The target is a bacterial peptidyl-prolyl cis-trans isomerase.

Target sequence: MKTLALFLGTLTFACAASAAAPAASAPAAPAAPAAPAAAPQTLASGMTIQHLIKGNGASPKATDSVQVHYRGTLADGTEFDSSYKRGQPISFPLNRVIPCWTEGVQAMQVGGKAKLTCPPATAYGARGVPGTIPPNATLTFEVVLLGIGG

Starting minibinder sequence: SVLIDKIYDLMEEIASLLKKNPKLRKSKLGRDFVEKSLEFFRPPRYEEPPQKEKEEFHSFLKKNLKKVKKALQ

Modelled complex:
């Protein structure tokens, strides 16, 4: 059955009715006036969390698994890891991650986005990850909390 | 433990070879090394991961190092 449901994008002729390439260059709209980011908060481990978007869902507990998108960057801005490069979110048990994430993601709510700043003692320490993360690196993660438990 | 030290030694050797050979670093061999290293450490477990995971990663590193050296011949 070739249902041809392949019409993704088929026929959005409605836009064509304007023909006048209207905002064909419609800006990737930045649009909304973003609320100002919250101030960073320092938590018990010395890591900081800055809520960029407050979620409206539940907060996970340390025994939960969480589903996230994230980017990790070094102090010089180098991206060392990203779920976006894999094209799909990833899930982690919070009690099996670096302490920065165990503490910081529990402070988030589902639907939220936060910037975590992880001193080396809460991340990979003096060892680093050879080839990827240097010794004693402070790491920055942007984390979008998509769900709890799966 | 002795196994975790061997793991770090292999990682440092592979990382050094890839740093000296940017084309190989960008290849599938280099990307696999980085990806598997991050899977082993991310989210980082305790300083001493479970024995099974250490053994699996150690086996991967030995194979990856062989392939890296062969590619440099």
């Amino acid at each position: 059955m070739k249902t041809l449901a392949l019409f993704l994008g088929t026929l959005t002729f409605a836009c064509a009715a304007s023909a006048a390439a209207p905002a064909a260059s419609a800006p990737a709209a930045p649009a909304a006036p973003a609320a100002p980011a919250a101030a960073p908060q320092t938590l018990a481990s010395g890591m900081t969390i800055q809520h960029l978007i407050k979620g409206n869902g539940a907060s996970p507990k340390a025994t939960d698994s969480v589903q996230v998108h994230y980017r990790g960057t070094l102090a010089d801005g180098t991206e060392f890891d990203s779920s976006y490069k894999r094209g799909q979110p990833i899930s982690f048990p919070l009690n099996r991650v670096i302490p920065c994430w165990t503490e910081g993601v529990q402070a988030m709510q589902v639907g939220g986005k936060a910037k975590l700043t992880c001193p080396p003692a809460t991340a990979y320490g003096a060892r680093g990850v050879p080839g990827t993360i240097p010794p004693n690196a402070t790491l920055t993660f942007e984390v979008v909390l998509l769900g709890i438990g799966g | 433990s002795v196994l975790i030290d061997k793991i770090y030694d292999l990682m440092e050797e592979i990382a050094s070879l890839l740093k000296k050979n940017p084309k190989l670093r960008k290849s599938k061999l280099g990307r696999d090394f980085v990806e598997k290293s991050l899977e082993f450490f991310r989210p980082p477990r305790y300083e001493e991961p479970p024995q099974k995971e250490k053994e699996e990663f150690h086996s991967f590193l030995k194979k990856n190092l062989k392939k890296v050296k062969k590619a440099l011949q």

All structures here are computed, and every reported effect on binding comes from a calculated assessment of the interface rather than from an experiment.

## Round 1: positions 11 and 33

The edits M11Y and F33Y greatly reduced predicted binding. In the starting design, M11 of the first helix rested on the target's P130, while F33 of the third helix grazed the target's P130 and G131. The variant could not be placed with confidence, so crowding of this target loop by the tyrosines was only a possibility. The starting design remained the working design.

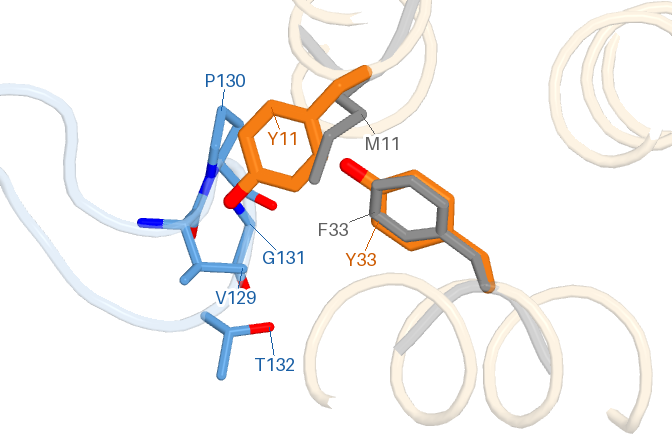
M11Y and F33Y, laid onto the earlier pose near target residues V129 to T132, with old side chains gray, new ones orange and target residues blue. These views use one predicted model apiece and draw its polar contacts as dashes; the description keeps to bonds found in a majority of the models.

## Round 2: positions 33, 45 and 47

With F33W, R45Y and E47D, computed binding stayed about level. W33 lay against the target's P130 and G131, which phenylalanine had only brushed. In the binder's loop, Y45 reached the target's F92, P93 and R96, and its backbone hydrogen-bonded to the target's Y124. D47 gained a salt bridge and a backbone hydrogen bond with the target's R96. These plausible new contacts brought no clear benefit, and the edits were dropped.

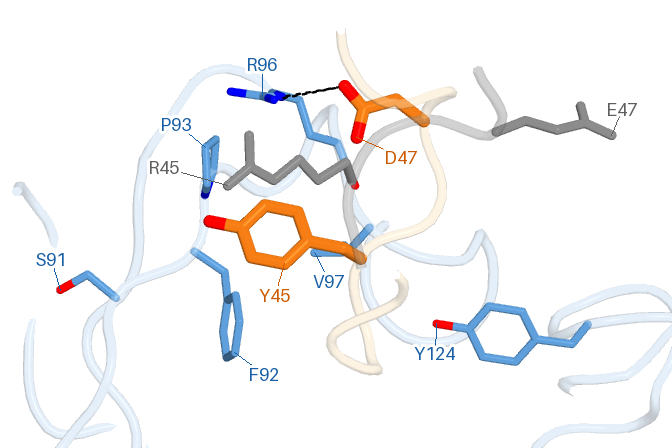
R45Y and E47D near the target's F92, P93, R96 and Y124, with the old binder laid onto the new pose.

## Round 3: positions 11, 12 and 47

M11H, E12R and E47K made a poorer predicted binder. H11 still met the target's P130, but R12 gave up the contact that glutamate had made there. K47 found the target's Y124, while the binder's L38 lost the target's T132 and its R42 lost the target's F92. Extra positive charge may have been unwelcome on a target surface bearing several arginines. None of the edits was kept.

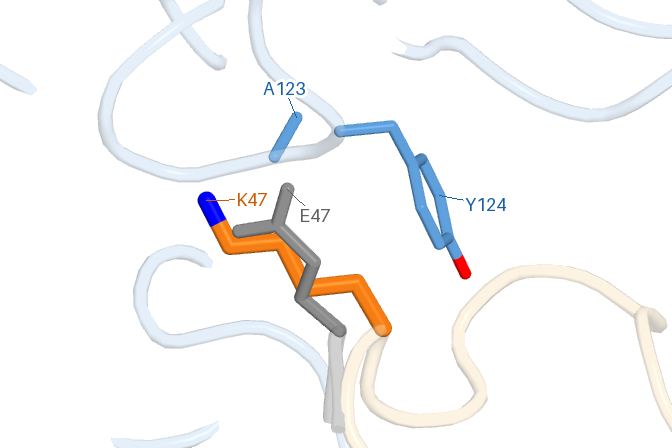
E47K beside the target's A123 and Y124, with the old binder laid onto the new pose.

## Round 4: positions 41 and 47

Predicted binding was essentially unchanged by F41M and E47F. M41, in the third helix, preserved the phenylalanine's contact with the target's V129 and also reached the target's Y124. F47 settled against the target's R96, where glutamate had made no lasting contact. A flexible hydrophobic side chain could apparently stand in for the ring at position 41, but the working design stayed as it was.

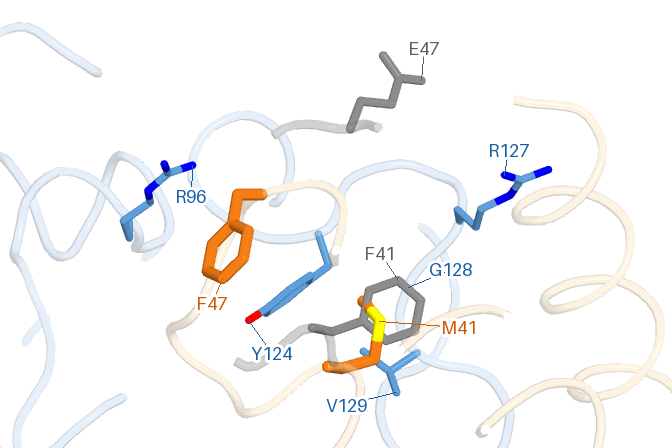
F41M and E47F with the target's R96, Y124 and V129.

## Round 5: positions 11 and 42

After M11I and R42M, the modelled interaction became much weaker. The binder's R42 had packed on the target's F92 but lay close to the like charge of the target's R86, so a neutral replacement might have been expected to help. Isoleucine, branched near the backbone, may have fitted the target's P130 less well than M11 did. With no reliable pose, neither edit could be singled out, and both were discarded.

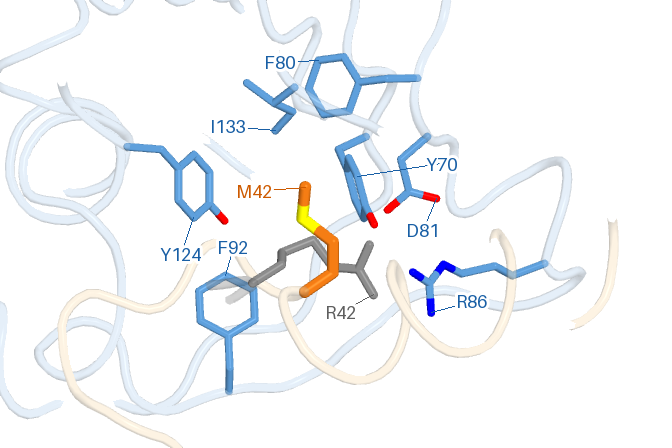
R42M among the target's F80, D81, R86, F92 and Y124.

## Round 6: positions 15 and 42

A15Y and R42F improved predicted binding. Y15, in the first helix, covered the target's P130 and G131, which alanine had scarcely reached. F42 packed against the target's F80 and Y124, putting a ring among aromatic neighbours and removing the charge near the target's R86. The binder's Y8 also gained a hydrogen bond to the backbone of the target's G128, although L38 and P44 of the binder each lost some packing. Both edits entered the working design, their separate contributions unresolved.

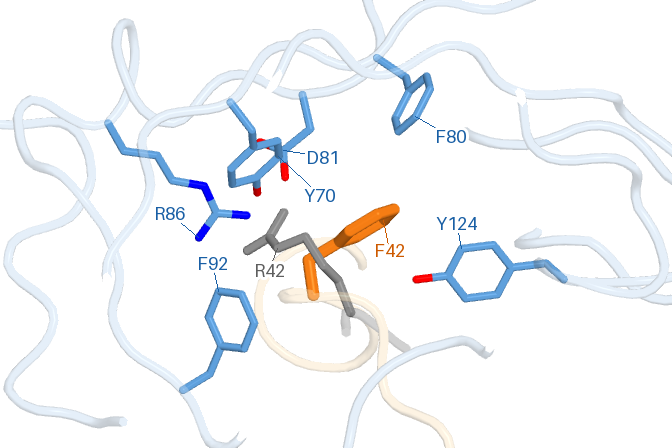
R42F among the target's Y70, F80, R86, F92 and Y124.

## Round 7: positions 41 and 54

Computed binding fell sharply with F41L and K54M. The binder's F41 had packed on the target's V129 and hydrogen-bonded through its backbone to the target's Y124, whereas K54, in the fourth helix, had no persistent contact. That made position 41 the more obvious suspect, but the variant had no dependable pose to show what changed. It was set aside.

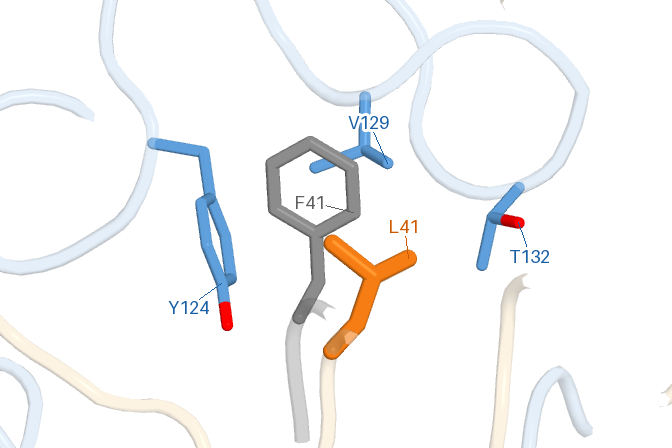
F41L near the target's Y124, V129 and T132.

## Round 8: positions 41 and 43

Pairing F41L with P43F gave a far poorer predicted binder. P43, at the end of the third helix, had rested on the target's I90 and F92. The pair removed a ring from one contact site and added a much larger one at another, but the pose was too uncertain to reveal which mattered. Neither edit was adopted.

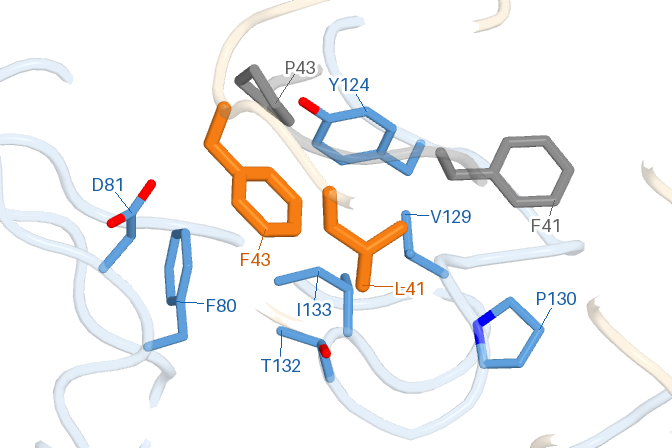
P43F and F41L with the target's F80, Y124, V129 and I133.

## Round 9: positions 41, 43 and 52

The combination of F41L, P43F and K52D also left predicted binding greatly reduced. The binder's K52, in the fourth helix, had made no regular contact with the target. Reversing its charge did not rescue the other two edits, and again no trustworthy pose emerged. The working design from round 6 stood.

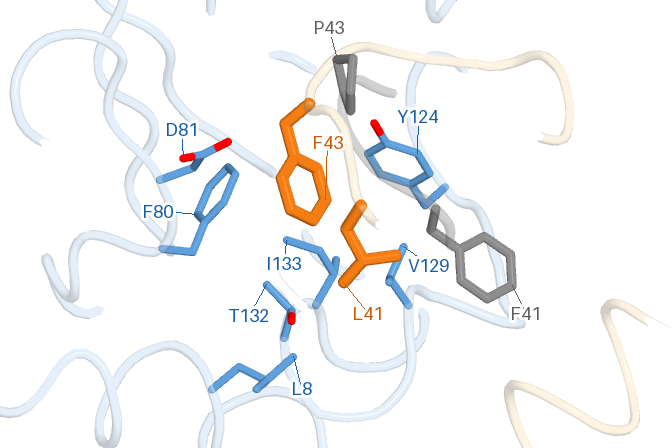
P43F and F41L with target residues including F80, D81, Y124 and V129.

## Round 10: positions 43 and 50

The modelled interaction grew stronger with P43F and P50Y. The pose shifted, and F43 lay on the target's F92 and V97. In the binder's loop, Y50 packed against and hydrogen-bonded to the target's R96, which proline had not engaged. Tyrosine suits such a partner because it offers both a flat face and a hydroxyl group.

The binder's F42 left the target's F80, gaining contact with the target's V97 and a backbone-to-backbone hydrogen bond with its I98, while the binder's F41 lost its backbone hydrogen bond. Both edits were carried forward. P43F was evidently acceptable in this setting, with F41 intact and Y50 present.

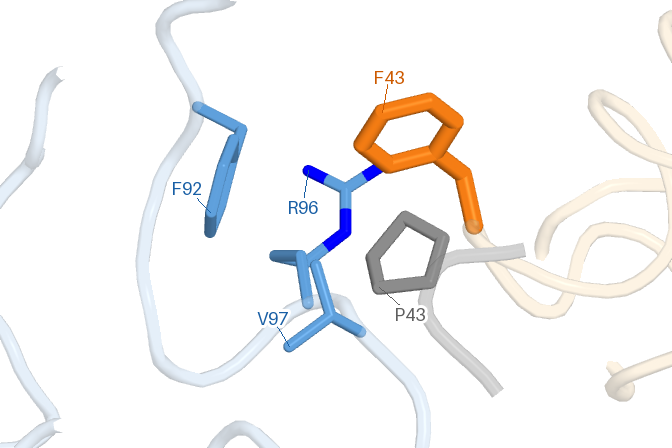
P43F beside the target's F92, R96 and V97, with the old binder laid onto the new pose.

## Round 11: positions 5, 37 and 42

D5P, S37A and F42I sent computed binding steeply down. The binder's D5 had formed a salt bridge with the target's R127, and its S37 had lightly touched the target's V129. Its F42 had nestled among the target's V97, I98, W101 and Y124. Removing the charge, putting proline in a helix and losing the ring could each have been costly, but no convincing pose was available to distinguish them. The edits were not retained.

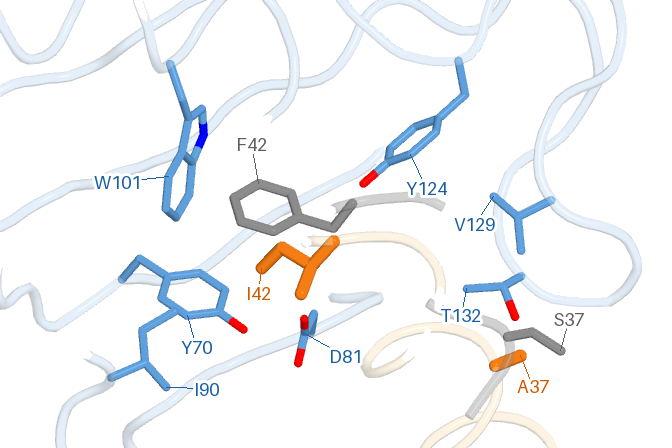
F42I and S37A near the target's Y70, W101, Y124 and V129.

## Round 12: positions 42 and 50

Restoring two starting residues through F42R and Y50P reduced predicted binding. The pose moved, and neither R42 nor P50 held a stable contact. The hydrophobic packing at position 42 and the hydrogen bonds to the target's I98 and R96 were gone, and the binder's F43 came away from the target's F92 and V97. This suggested that F43 depended on one or both of the removed aromatic residues, which stayed in the working design.

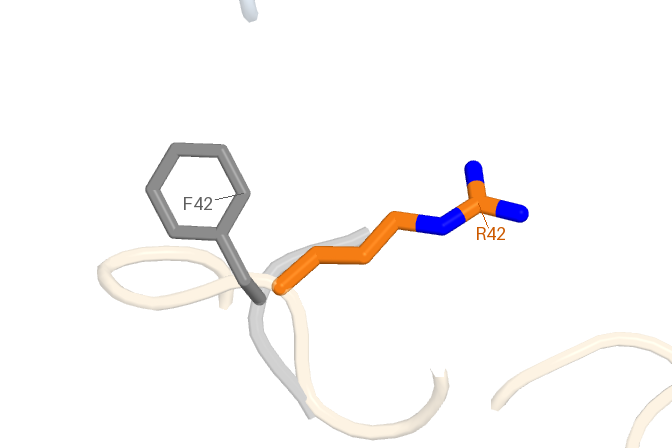
F42R, with the old binder laid onto the new pose and no target residue close enough to be drawn.

## Round 13: positions 41 and 43

With F41L and F43Q, the modelled interaction weakened markedly. The binder's F41 had lain on the target's Y124 and V129, and its F43 on the target's F92 and V97. A polar glutamine would probably cover the latter patch poorly, though the lack of a credible pose left that unconfirmed. Both phenylalanines were kept.

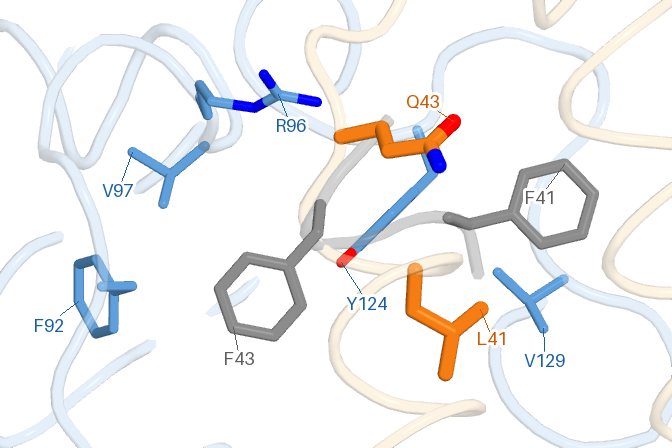
F41L and F43Q with the target's F92, V97, Y124 and V129.

## Round 14: positions 33, 35 and 41

F33A, E35P and F41Q, all in the third helix, produced a much poorer predicted binder. A33 lost a faint contact with the target's P130, and P35 made none but may have distorted the helix. Q41 only skimmed the target's V129, where phenylalanine had packed on both that residue and Y124.

In the shifted pose, the binder's F42 lost the target's V97 and its backbone bond to the target's I98. New salt bridges from the binder's D9 and E12 to the target's R127 did not compensate, and the variant was dropped.

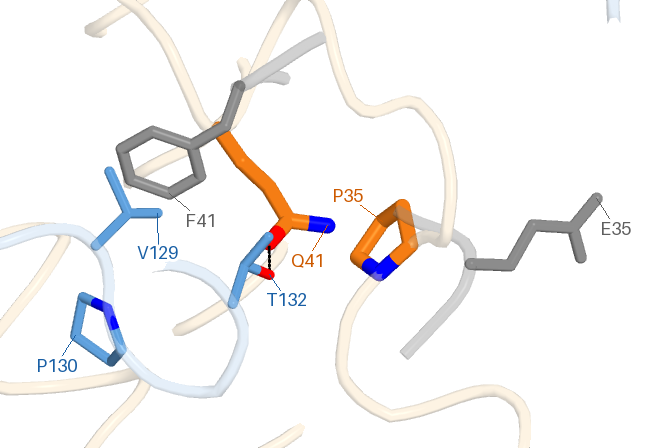
F41Q and E35P near the target's V129, P130 and T132, with the old binder laid onto the new pose.

## Round 15: position 15

The single edit Y15A raised computed binding. Tyrosine had packed on the target's P130 and G131, and alanine made only glancing contact with them, so the contacts did not explain the gain. A small residue may have let the helix sit more comfortably against that loop. The result also hinted that R42F had supplied the benefit in round 6, although the pose had since changed. A15 returned to the working design.

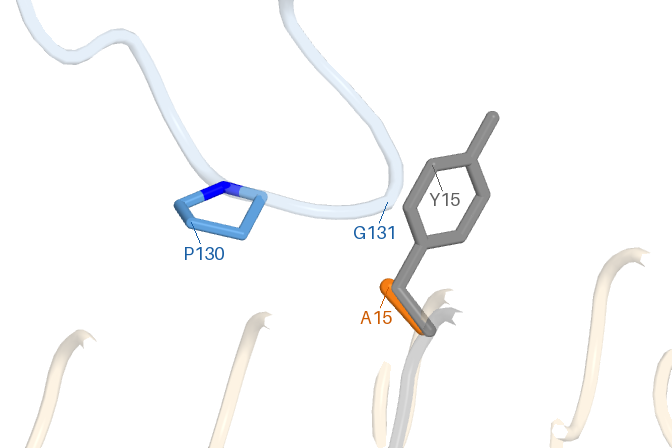
Y15A beside the target's P130 and G131, with the old binder laid onto the new pose.

## Round 16: positions 39 and 41

E39R and F41L made little difference to predicted binding. R39 brought a like charge near the target's R86, where glutamate had had no steady partner. L41 retained packing on the target's Y124 and V129, and the binder's L38 also reached that valine. Leucine could therefore serve here, and the earlier losses involving F41L may have depended on the accompanying edits or the surrounding sequence. The working design was left unaltered.

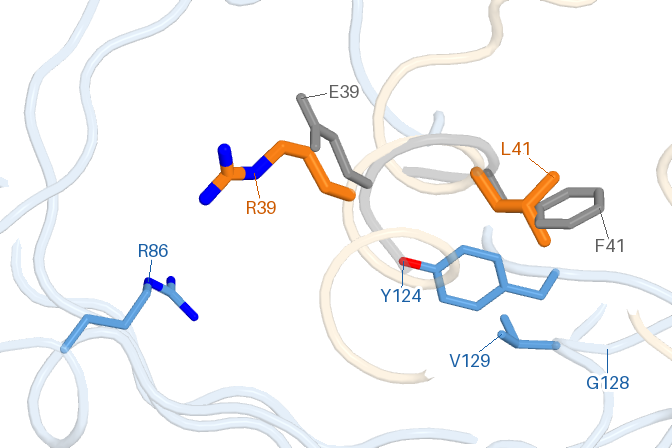
F41L and E39R with the target's R86, Y124 and V129.

## Round 17: positions 25, 34 and 44

R25K, V34T and P44N yielded a better predicted binder. K25, in the second helix, gave up arginine's hydrogen bond to the backbone of the target's G131, while T34, like valine, just brushed the target's T132. In the binder's loop, N44 kept proline's packing on the target's V97 and added a hydrogen bond to that residue's backbone. This bond, which proline could not donate, was the likeliest source of the gain, though it was not tested alone. All three edits were carried forward.

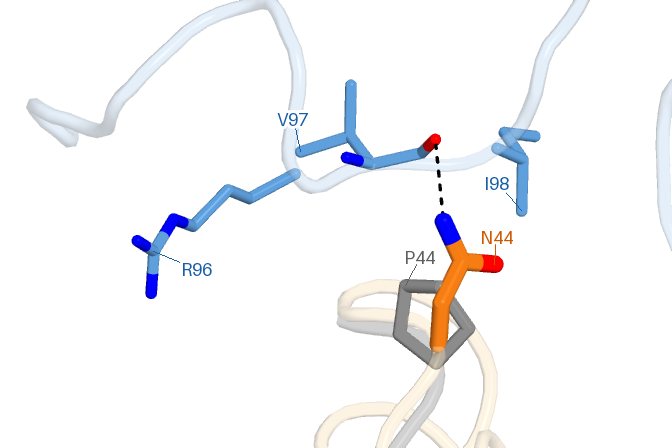
P44N alongside the target's R96, V97 and I98.

## Round 18: positions 34 and 42

Predicted binding dropped heavily with T34V and F42V. Position 34 stayed in marginal contact with the target's T132. V42, however, made only light contacts, losing the ring's packing on the target's V97, I98 and W101 and the backbone bond to I98. The pose shifted, and the binder's N44 lost its hold on the target's V97, although its R45 picked up new contacts. Since V34 had been tolerated earlier, the smaller side chain at position 42 was the probable cause. Neither edit was kept.

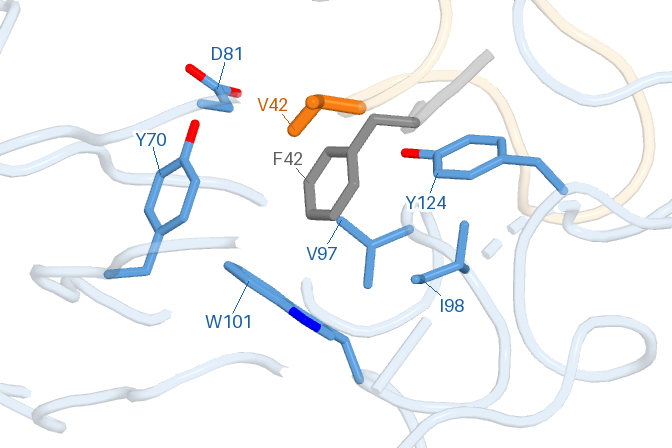
F42V among the target's V97, I98, W101 and Y124.

## What the target wants

The best design overall came from round 17 and differed from the start by R25K, V34T, R42F, P43F, P44N and P50Y. It was a far better predicted binder, with a confidently modelled interface.

Final sequence: SVLIDKIYDLMEEIASLLKKNPKLKKSKLGRDFTEKSLEFFFFNRYEEPYQKEKEEFHSFLKKNLKKVKKALQ

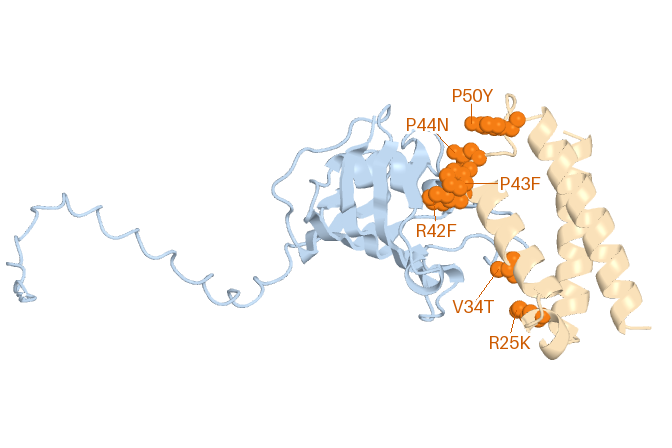
The whole final complex, with the target pale blue, the binder pale orange and side chains that differ from the start shown as orange spheres.

The predictions favored a hydrophobic core of contacts from the binder's third helix. Phenylalanine was preferred at position 42, against the target's V97, I98 and W101, with its backbone bonded to I98. Beside it, F43 covered the target's F92 and V97, and L38 met the target's F80, D81, T132 and I133. Position 41 called for a sizeable nonpolar side chain on the target's Y124 and V129, with phenylalanine the safest choice and methionine or leucine tolerated in some settings.

Around this core, the favored design placed hydrogen-bonding side chains in the binder's loop: N44 for the backbone of the target's V97, and Y50 for the target's R96. In the first helix, Y8, M11, E12 and A15 gathered around the target's P130, with alanine preferred to tyrosine at position 15, and D5 paired with the target's R127.

The predictions argued against smaller or charged residues at binder position 42, glutamine at 41 or 43, replacements for M11, and new prolines within helices, although each was tested only alongside other edits. They also gave no reason to add contacts for their own sake, since new salt bridges and extra packing repeatedly left computed binding no better.